The target is the polymerase beta nucleotidyltransferase domain-containing protein from Spirochaetota.

Target sequence: MDIDISRVREFLREKQARRRSRLEERLKQAQEDAGRIIEHFGRRYSPRRIYQWGSLVETRNFSEISDIDIGVEGLSGPEQYFAMLGDAMSMTRFPVDLLELDKLGAETADHIRRRGRLVYERPAAG

Starting binder sequence: MSRRRRLPRQNRQAYETFQELIERGSSDEAIERSLDLAERFARRFGRPFIRQLKRLVRRRARRRR

Predicted complex (target, then binder):
């Protein structure tokens, strides 16, 4: 069997390069959407804190199935949670995972805070 | 045959938040808006999750009779 190994290797490298390029563009779009969502949450709902976490922060883990992962603290109640979730889902085509960190176990919430990034904090009164 | 499935962490928290919405005595309108949101985005929540939310709403309606 006469297979040109050099052409096969070139094909595989080109295929992987195209996948990397698509993932980089997808990551950029997801990060832009997340930024708009976080800014919107701060303006409309003024939660105590917002964290971004997951593969938009640890980008070496980003893949074709990655979510926009957002943690929030200090919501006024369950109505606000669903309002925020609905808003976020309308602002992006990416799946959104919205977690209330102050309703998780302390160890789980602390892990998310350490691996994540504080991206909004409610201004102090006065 | 197992019929119990563990909800993903994010779906579990959304389910528990919906339970809180029901248990706080939120208005029928607030509950319906929240369910409508979940149904509009059913692809993101999954069919089993939506069925569980609907069971909660039906259970509440029965208790109010």
């Amino acid at each position: 069997m006469d297979i040109d190994i050099s052409r096969v290797r070139e094909f595989l490298r080109e295929k992987q390069a195209r996948r990397r390029s698509r993932l980089e563009e997808r990551l950029k779009q997801a990060q832009e959407d997340a930024g708009r969502i976080i800014e919107h949450f701060g303006r409309r709902y003024s939660p105590r804190r917002i964290y971004q976490w997951g593969s938009l922060v640890e980008t070496r883990n980003f893949s074709e199935i990655s979510d926009i992962d957002i943690g929030v603290e200090g919501l006024s109640g369950p109505e606000q949670y669903f309002a925020m979730l609905g808003d976020a889902m309308s602002m992006t085509r990416f799946p959104v995972d919205l977690l209330e960190l102050d309703k998780l176990g302390a160890e789980t919430a602390d892990h998310i805070r350490r691996r994540g990034r504080l991206v909004y904090e409610r201004p102090a009164a006065g | 045959m197992s019929r119990r499935r563990r909800l993903p962490r994010q779906n579990r928290q959304a389910y528990e938040t919906f339970q809180e919405l029901i248990e706080r005595g939120s208005s029928d309108e607030a509950i319906e808006r929240s369910l409508d949101l979940a149904e509009r985005f059913a692809r993101r929540f999954g069919r089993p999750f939506i069925r569980q939310l609907k069971r909660l709403v039906r259970r509440r309606a029965r208790r109010r009779r």

Nothing here is measured experimentally: all structures and effects on binding are computational predictions.

## Variant 1

Gln10Arg + Glu20Tyr + Arg44Thr ranks worse than the starting design, which serves as the reference. In the reference, binder Gln10 rests against target Asp97, Glu20 touches target Pro78 and forms a salt bridge with Lys103, and loop residue Arg44 lies on target Met89 and Pro95. Tyrosine cannot keep that charge pair, which may contribute, but the variant has no reliable pose to confirm it.

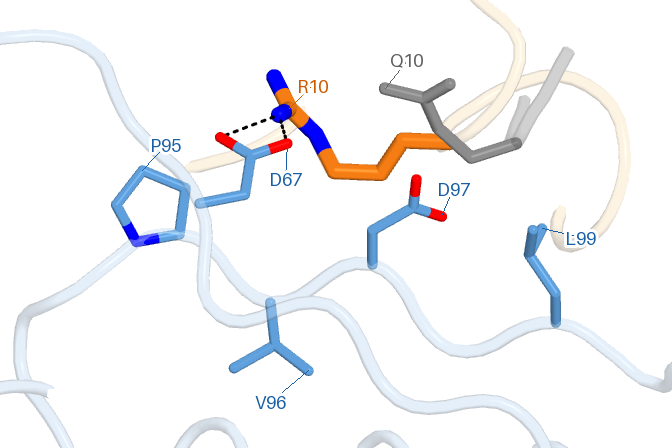
Gln10Arg near target Asp97 and Leu99, with the old side chain gray, the new one orange and target residues blue. In every panel, a dashed line is a polar contact in that particular model; some don't hold up in repeat predictions, and the text doesn't count them.

## Variant 2

Phe18Tyr + Leu21Ile is predicted to be damaging. Both sites are in the binder's first helix, where Phe18 meets target Phe82 and Leu21 covers target Pro78 and Glu79. An added hydroxyl or a rearranged branch could disturb this largely nonpolar fit, although the variant's placement is too uncertain to tell.

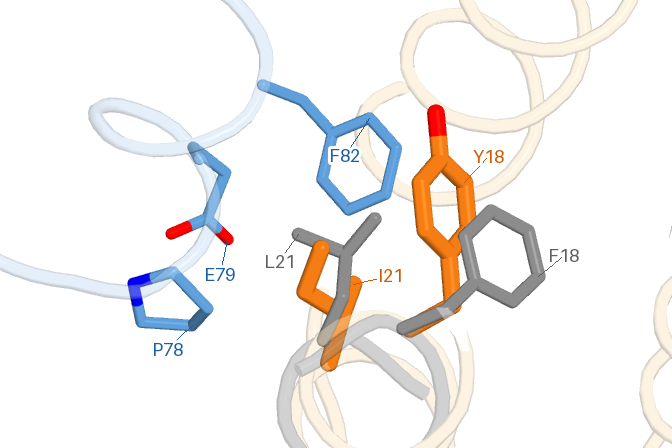
Phe18Tyr and Leu21Ile beside target Pro78, Glu79 and Phe82.

## Variant 3

Arg6Lys is predicted to be tolerated, ranking about level with the reference, and is not carried forward. The mutation keeps a positive charge early in the first helix, and neither side chain makes a lasting contact with the target.

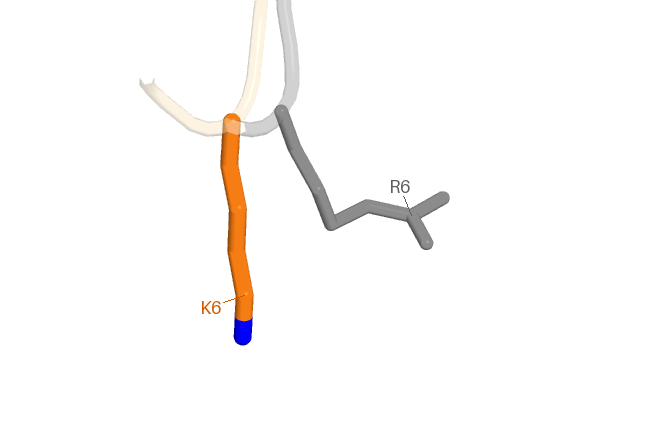
Arg6Lys, with no target residue close enough to draw.

## Variant 4

Phe18Tyr + Leu21Arg gives a poorer predicted binder. No dependable pose emerges. Arginine might seem a partner for target Glu79, but it replaces a leucine that also packs against target Pro78. Variant 2 shares Phe18Tyr, so the tyrosine beside target Phe82 could account for both results.

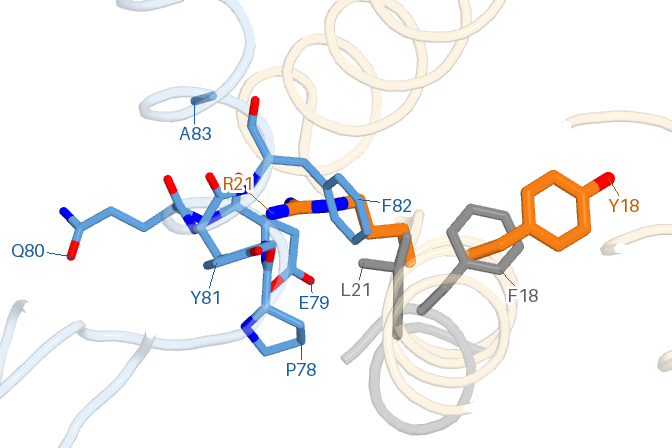
Phe18Tyr and Leu21Arg, overlaid on the reference pose, near target Pro78, Glu79 and Phe82.

## Variant 5

Glu20Tyr + Arg44Ile is expected to reduce affinity. As in variant 1, the binder gives up the acid that pairs with target Lys103 and shortens the loop side chain lying on target Met89 and Pro95. Isoleucine is chemically plausible against those nonpolar residues, but the complex is poorly defined and the two effects cannot be separated.

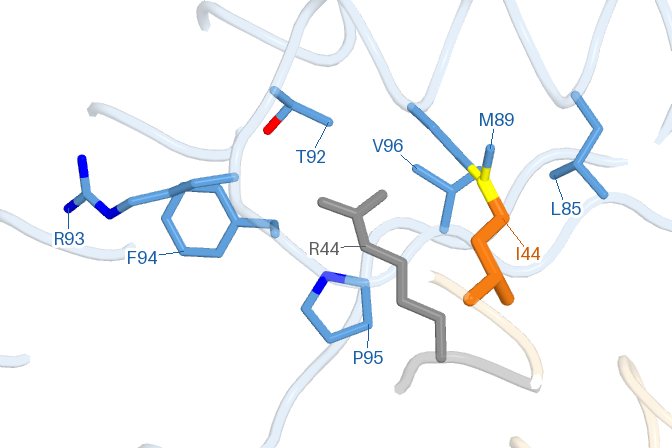
Arg44Ile near target Met89, Phe94 and Pro95.

## Variant 6

With Thr17Ser + Phe18Leu + Phe45Tyr, the design ranks worse. Binder Thr17 sits among target Pro78, Tyr81 and Phe82 and hydrogen-bonds to Glu100, while binder Phe45 touches target Leu85. Serine and leucine both offer less surface around target Phe82, a possible cost that the unresolved pose leaves unconfirmed.

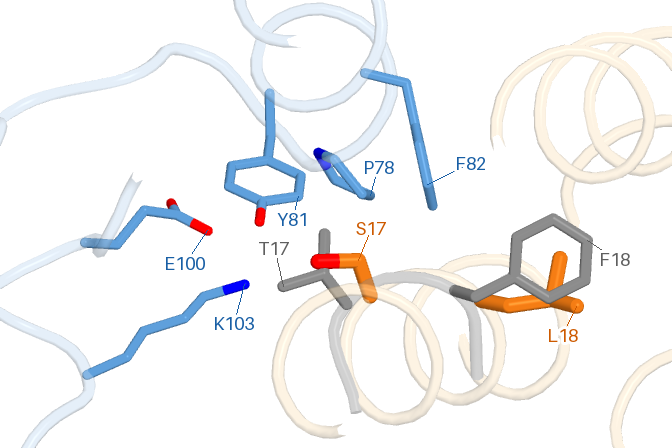
Thr17Ser and Phe18Leu beside target Pro78, Tyr81, Phe82 and Glu100.

## Variant 7

Gln13Arg + Ala14Glu + Phe45Leu is predicted to be damaging. Binder Gln13 lies along target Leu99 and Glu100, hydrogen-bonding to the latter's backbone, and Ala14 only grazes target Tyr81 and Phe82. A carboxylate may sit badly beside those rings. The new contacts are unknown, however, including any from the smaller residue at binder position 45.

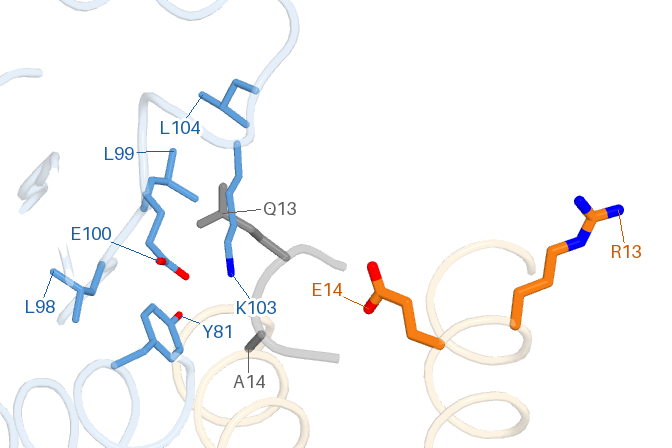
Gln13Arg and Ala14Glu, overlaid on the reference pose, near target Tyr81, Leu99 and Glu100.

## Variant 8

Arg24Gln + Phe45Val leaves predicted affinity essentially unchanged, and the reference stays. Binder Gln24 packs against target Pro78 as arginine did. Val45 loses the contact with target Leu85, and neighboring Arg44 leaves target Met89, suggesting that these loop contacts contribute little.

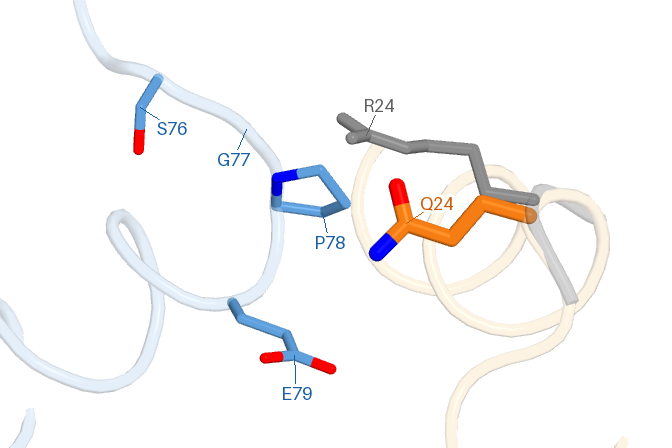
Arg24Gln beside target Pro78 and Glu79.

## Variant 9

The combination Gln10Asn + Thr17Asp + Phe18Ile is a poorer predicted binder. It shortens the side chain facing target Asp97, removes a ring from target Phe82 and puts an acid where threonine hydrogen-bonded to target Glu100. Repulsion between the two acids is plausible, but the binder cannot be placed reliably.

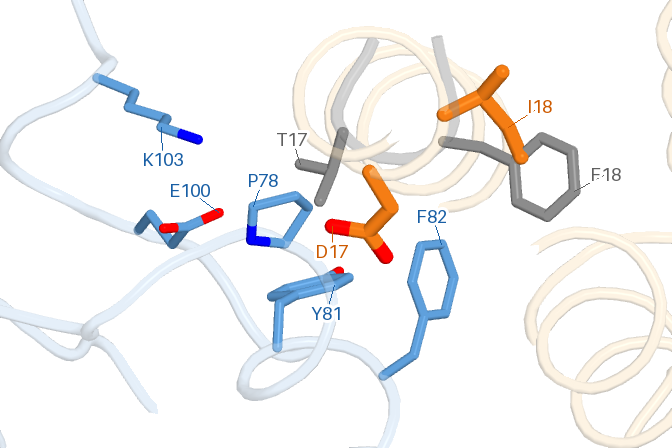
Thr17Asp and Phe18Ile, overlaid on the reference pose, near target Tyr81, Phe82 and Glu100.

## Variant 10

Leu21Phe + Phe45Asn ranks worse. The model does not settle on a binding arrangement. Since variant 8 tolerates losing the contact between binder Phe45 and target Leu85, suspicion leans toward the bulky ring replacing leucine against target Pro78 and Glu79, though asparagine need not behave like valine.

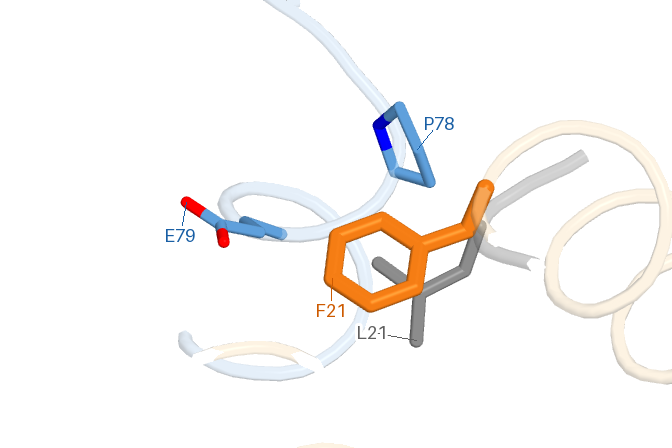
Leu21Phe beside target Pro78 and Glu79.

## Variant 11

Gln10Met + Ser34Asn is expected to enhance affinity and becomes the reference. Binder Met10 keeps the contact with target Asp97 and adds Leu99, a natural partner for its flexible, nonpolar chain. In the second helix, Asn34 loses serine's contact with target Phe82.

Elsewhere, target Glu79 trades a hydrogen bond with binder Ser26 for a salt bridge with Arg24. Binder Phe41 gains target Phe82 and Leu85, while Arg44 leaves target Pro95. The benefit could come from either mutation or from these adjustments.

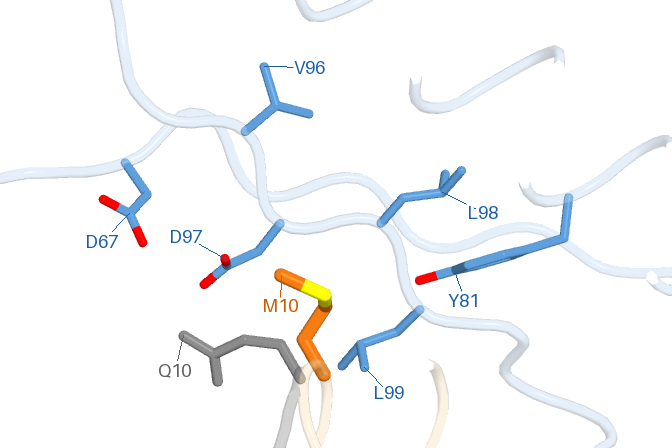
Gln10Met beside target Asp97 and Leu99.

## Variant 12

Ala14Ile + Thr17Asn + Phe41Pro ranks far better, and all three mutations enter the reference. Binder Ile14 packs against target Phe82, which alanine scarcely reached. Asn17 preserves threonine's contacts with target Pro78, Tyr81 and Phe82 and its hydrogen bond to Glu100. In the loop, Pro41 keeps only target Met89 from phenylalanine's broader footprint.

Binder Asn34 now meets target Phe82 and Arg40 meets Met89, while Arg44 and Phe45 leave target Met89 and Leu85, respectively. Fuller packing at position 14 and a stiffer loop are both reasonable explanations, but neither is isolated.

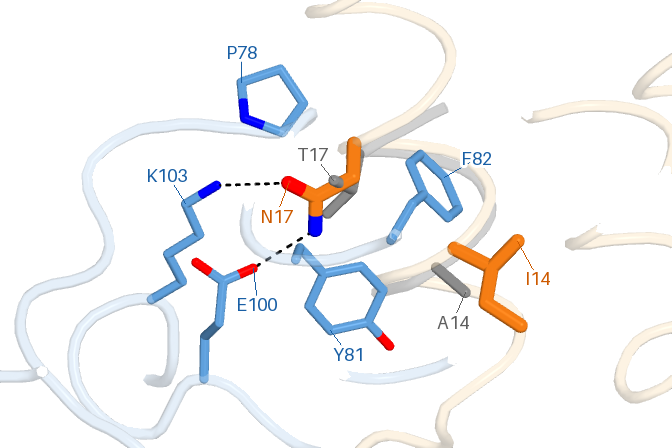
Ala14Ile and Thr17Asn near target Tyr81, Phe82 and Glu100.

## Variant 13

Arg24Tyr + Arg44Tyr is predicted to be severely damaging. In the reference, binder Arg24 and Arg44 form salt bridges with target Glu79 and Asp67, and both disappear. Tyr24 finds no stable contact, and binder Arg40 leaves target Met89. Tyr44 packs against target Met89 and Pro95 and hydrogen-bonds to the backbone of Phe94 and Val96, yet these additions apparently do not offset the losses.

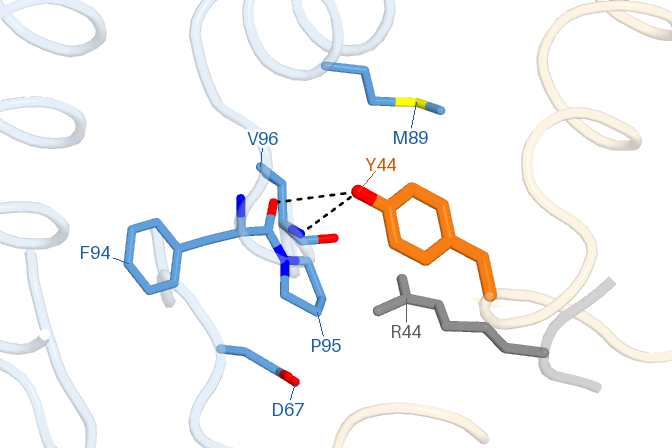
Arg44Tyr among target Asp67, Met89, Phe94, Pro95 and Val96.

## Variant 14

A much poorer predicted binder results from Gln13Tyr + Leu21His. Rings replace both the glutamine that hydrogen-bonds to the backbone of target Glu100 and the leucine on target Pro78 and Glu79. Either may fit badly, and no trustworthy pose distinguishes them.

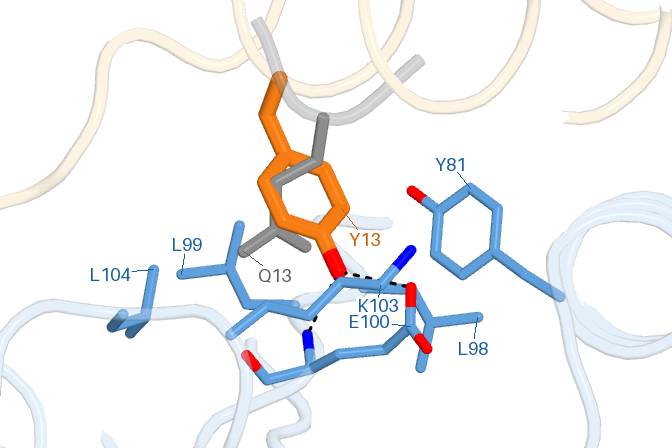
Gln13Tyr near target Leu99, Glu100 and Lys103.

## Variant 15

Arg9Leu is expected to reduce affinity. Leucine packs against target Leu99, which arginine only brushed. Binder Ile14 and Arg44 also gain target Tyr81 and Pro95, respectively, while Leu37 loses target Gly86. These contacts do not explain the decline, and they show that extra nonpolar packing need not improve a prediction.

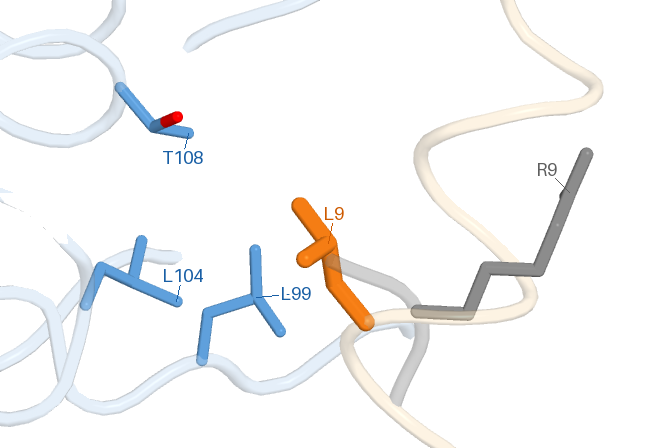
Arg9Leu near target Leu99, Leu104 and Thr108.

## Variant 16

Arg24Gln + Leu37Tyr ranks worse. Binder Gln24 still touches target Pro78 but cannot keep the salt bridge with Glu79, which the reference lacked when variant 8 tolerated this mutation. In the second helix, Tyr37 only skims target Phe82, whereas leucine packed against Phe82, Gly86 and Met89. Either loss could matter.

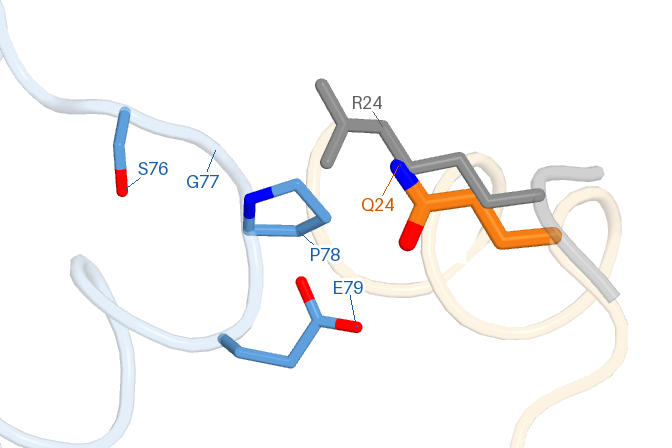
Arg24Gln beside target Pro78 and Glu79.

## Variant 17

On its own, Asn17Ala is predicted to be damaging. Alanine retains target Phe82 but loses Pro78, Tyr81 and the hydrogen bond to Glu100. Binder Gln13 picks up contacts with the latter two, while Leu37 shifts from target Phe82 to Leu85 and Pro41 leaves target Met89. Position 17 appears to need a side chain that both fills this space and donates a hydrogen bond.

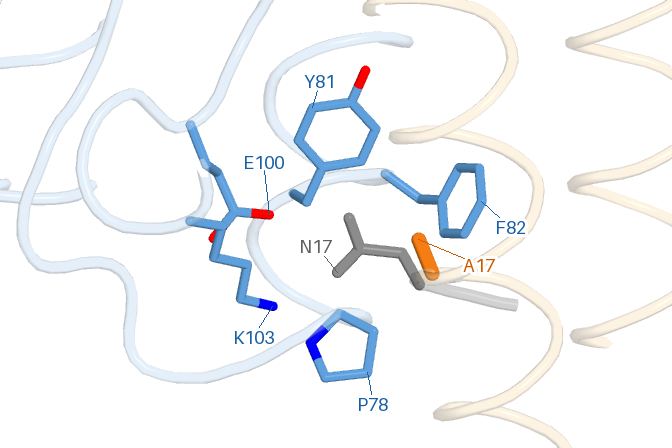
Asn17Ala near target Pro78, Tyr81, Phe82 and Glu100.

## Variant 18

Asn17Val + Glu20Asn + Arg44Leu is expected to reduce affinity sharply. Valine has no side-chain donor for target Glu100, and the other mutations remove the charges paired with target Lys103 and Asp67. Losing these polar links together is a likely explanation, though the variant's position on the target remains undetermined.

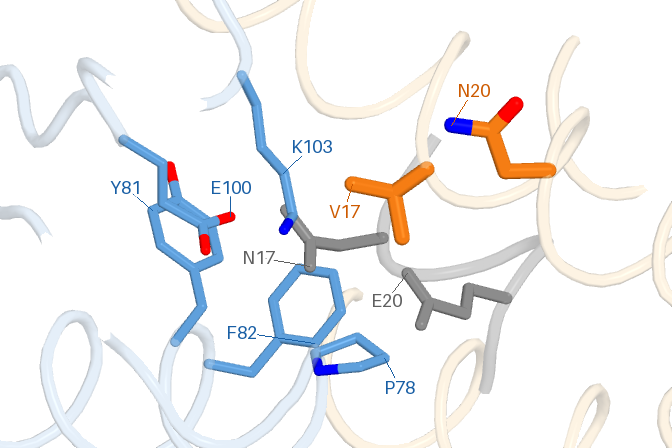
Asn17Val and Glu20Asn near target Pro78, Glu100 and Lys103.

## Variant 19

Leu37Arg is predicted to be advantageous and becomes the reference. Leucine lay against target Phe82, Gly86 and Met89, whereas arginine packs on Ala83 and forms a salt bridge with Asp87.

The binder also shifts: Ile14 gains target Tyr81 and Leu85, and Asn34 gains target Glu79. Binder Phe18 leaves target Phe82, Arg40 leaves Met89, and Arg44 loses its salt bridge with Asp67. The single mutation earns the credit, probably through both the new charge pair and the altered seating.

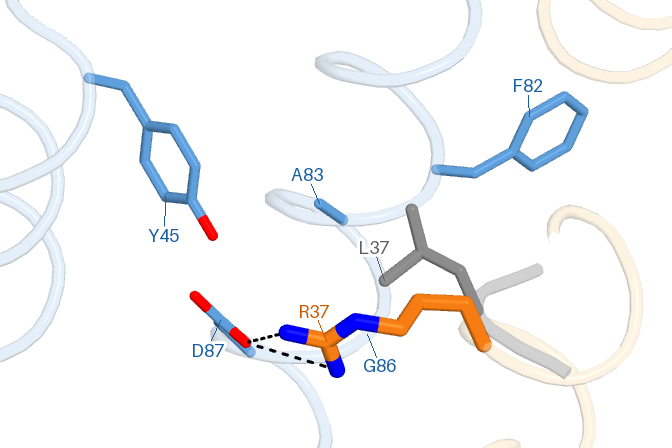
Leu37Arg near target Phe82, Ala83, Gly86 and Asp87, with the previous binder overlaid on the variant's pose.

## What the predictions favor

The best design carries Gln10Met + Ala14Ile + Thr17Asn + Ser34Asn + Leu37Arg + Phe41Pro. It ranks far better than the start, and its interface is modelled with confidence.

Final sequence: MSRRRRLPRMNRQIYENFQELIERGSSDEAIERNLDRAERPARRFGRPFIRQLKRLVRRRARRRR

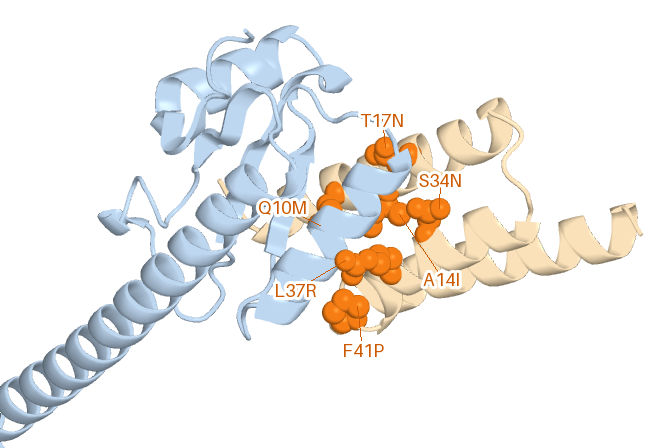
The whole final complex, with the target pale blue, the binder pale orange and side chains that differ from the start as orange spheres.

The predictions favor nonpolar coverage of target Pro78, Tyr81, Phe82 and Leu85, supplied largely by binder Ile14 and Leu21. Between them, position 17 suits a compact hydrogen-bond donor: Asn17 packs into this patch and bonds to target Glu100 and Lys103. Binder Met10 and Gln13 follow the target strand from Asp97 to Glu100, with the glutamine bonding to its backbone. Binder Asn34 and Leu35 add contacts to target Phe82, Ala38 meets Leu85, and Pro41 and Ala42 cover Met89.

Around this core, the models favor complementary charges: binder Glu20 for target Lys103, Arg24 for Glu79 and Arg37 for Asp87. Binder positions 6 and 45 look more permissive, and the Arg44 salt bridge can be lost in a better design.

Single mutations argue against alanine at binder position 17 and leucine at 9. Replacing Gln13, Phe18, Glu20 or Leu21, or putting tyrosine at 24 or 37, is also disfavored, but only in combinations, so those warnings are less certain.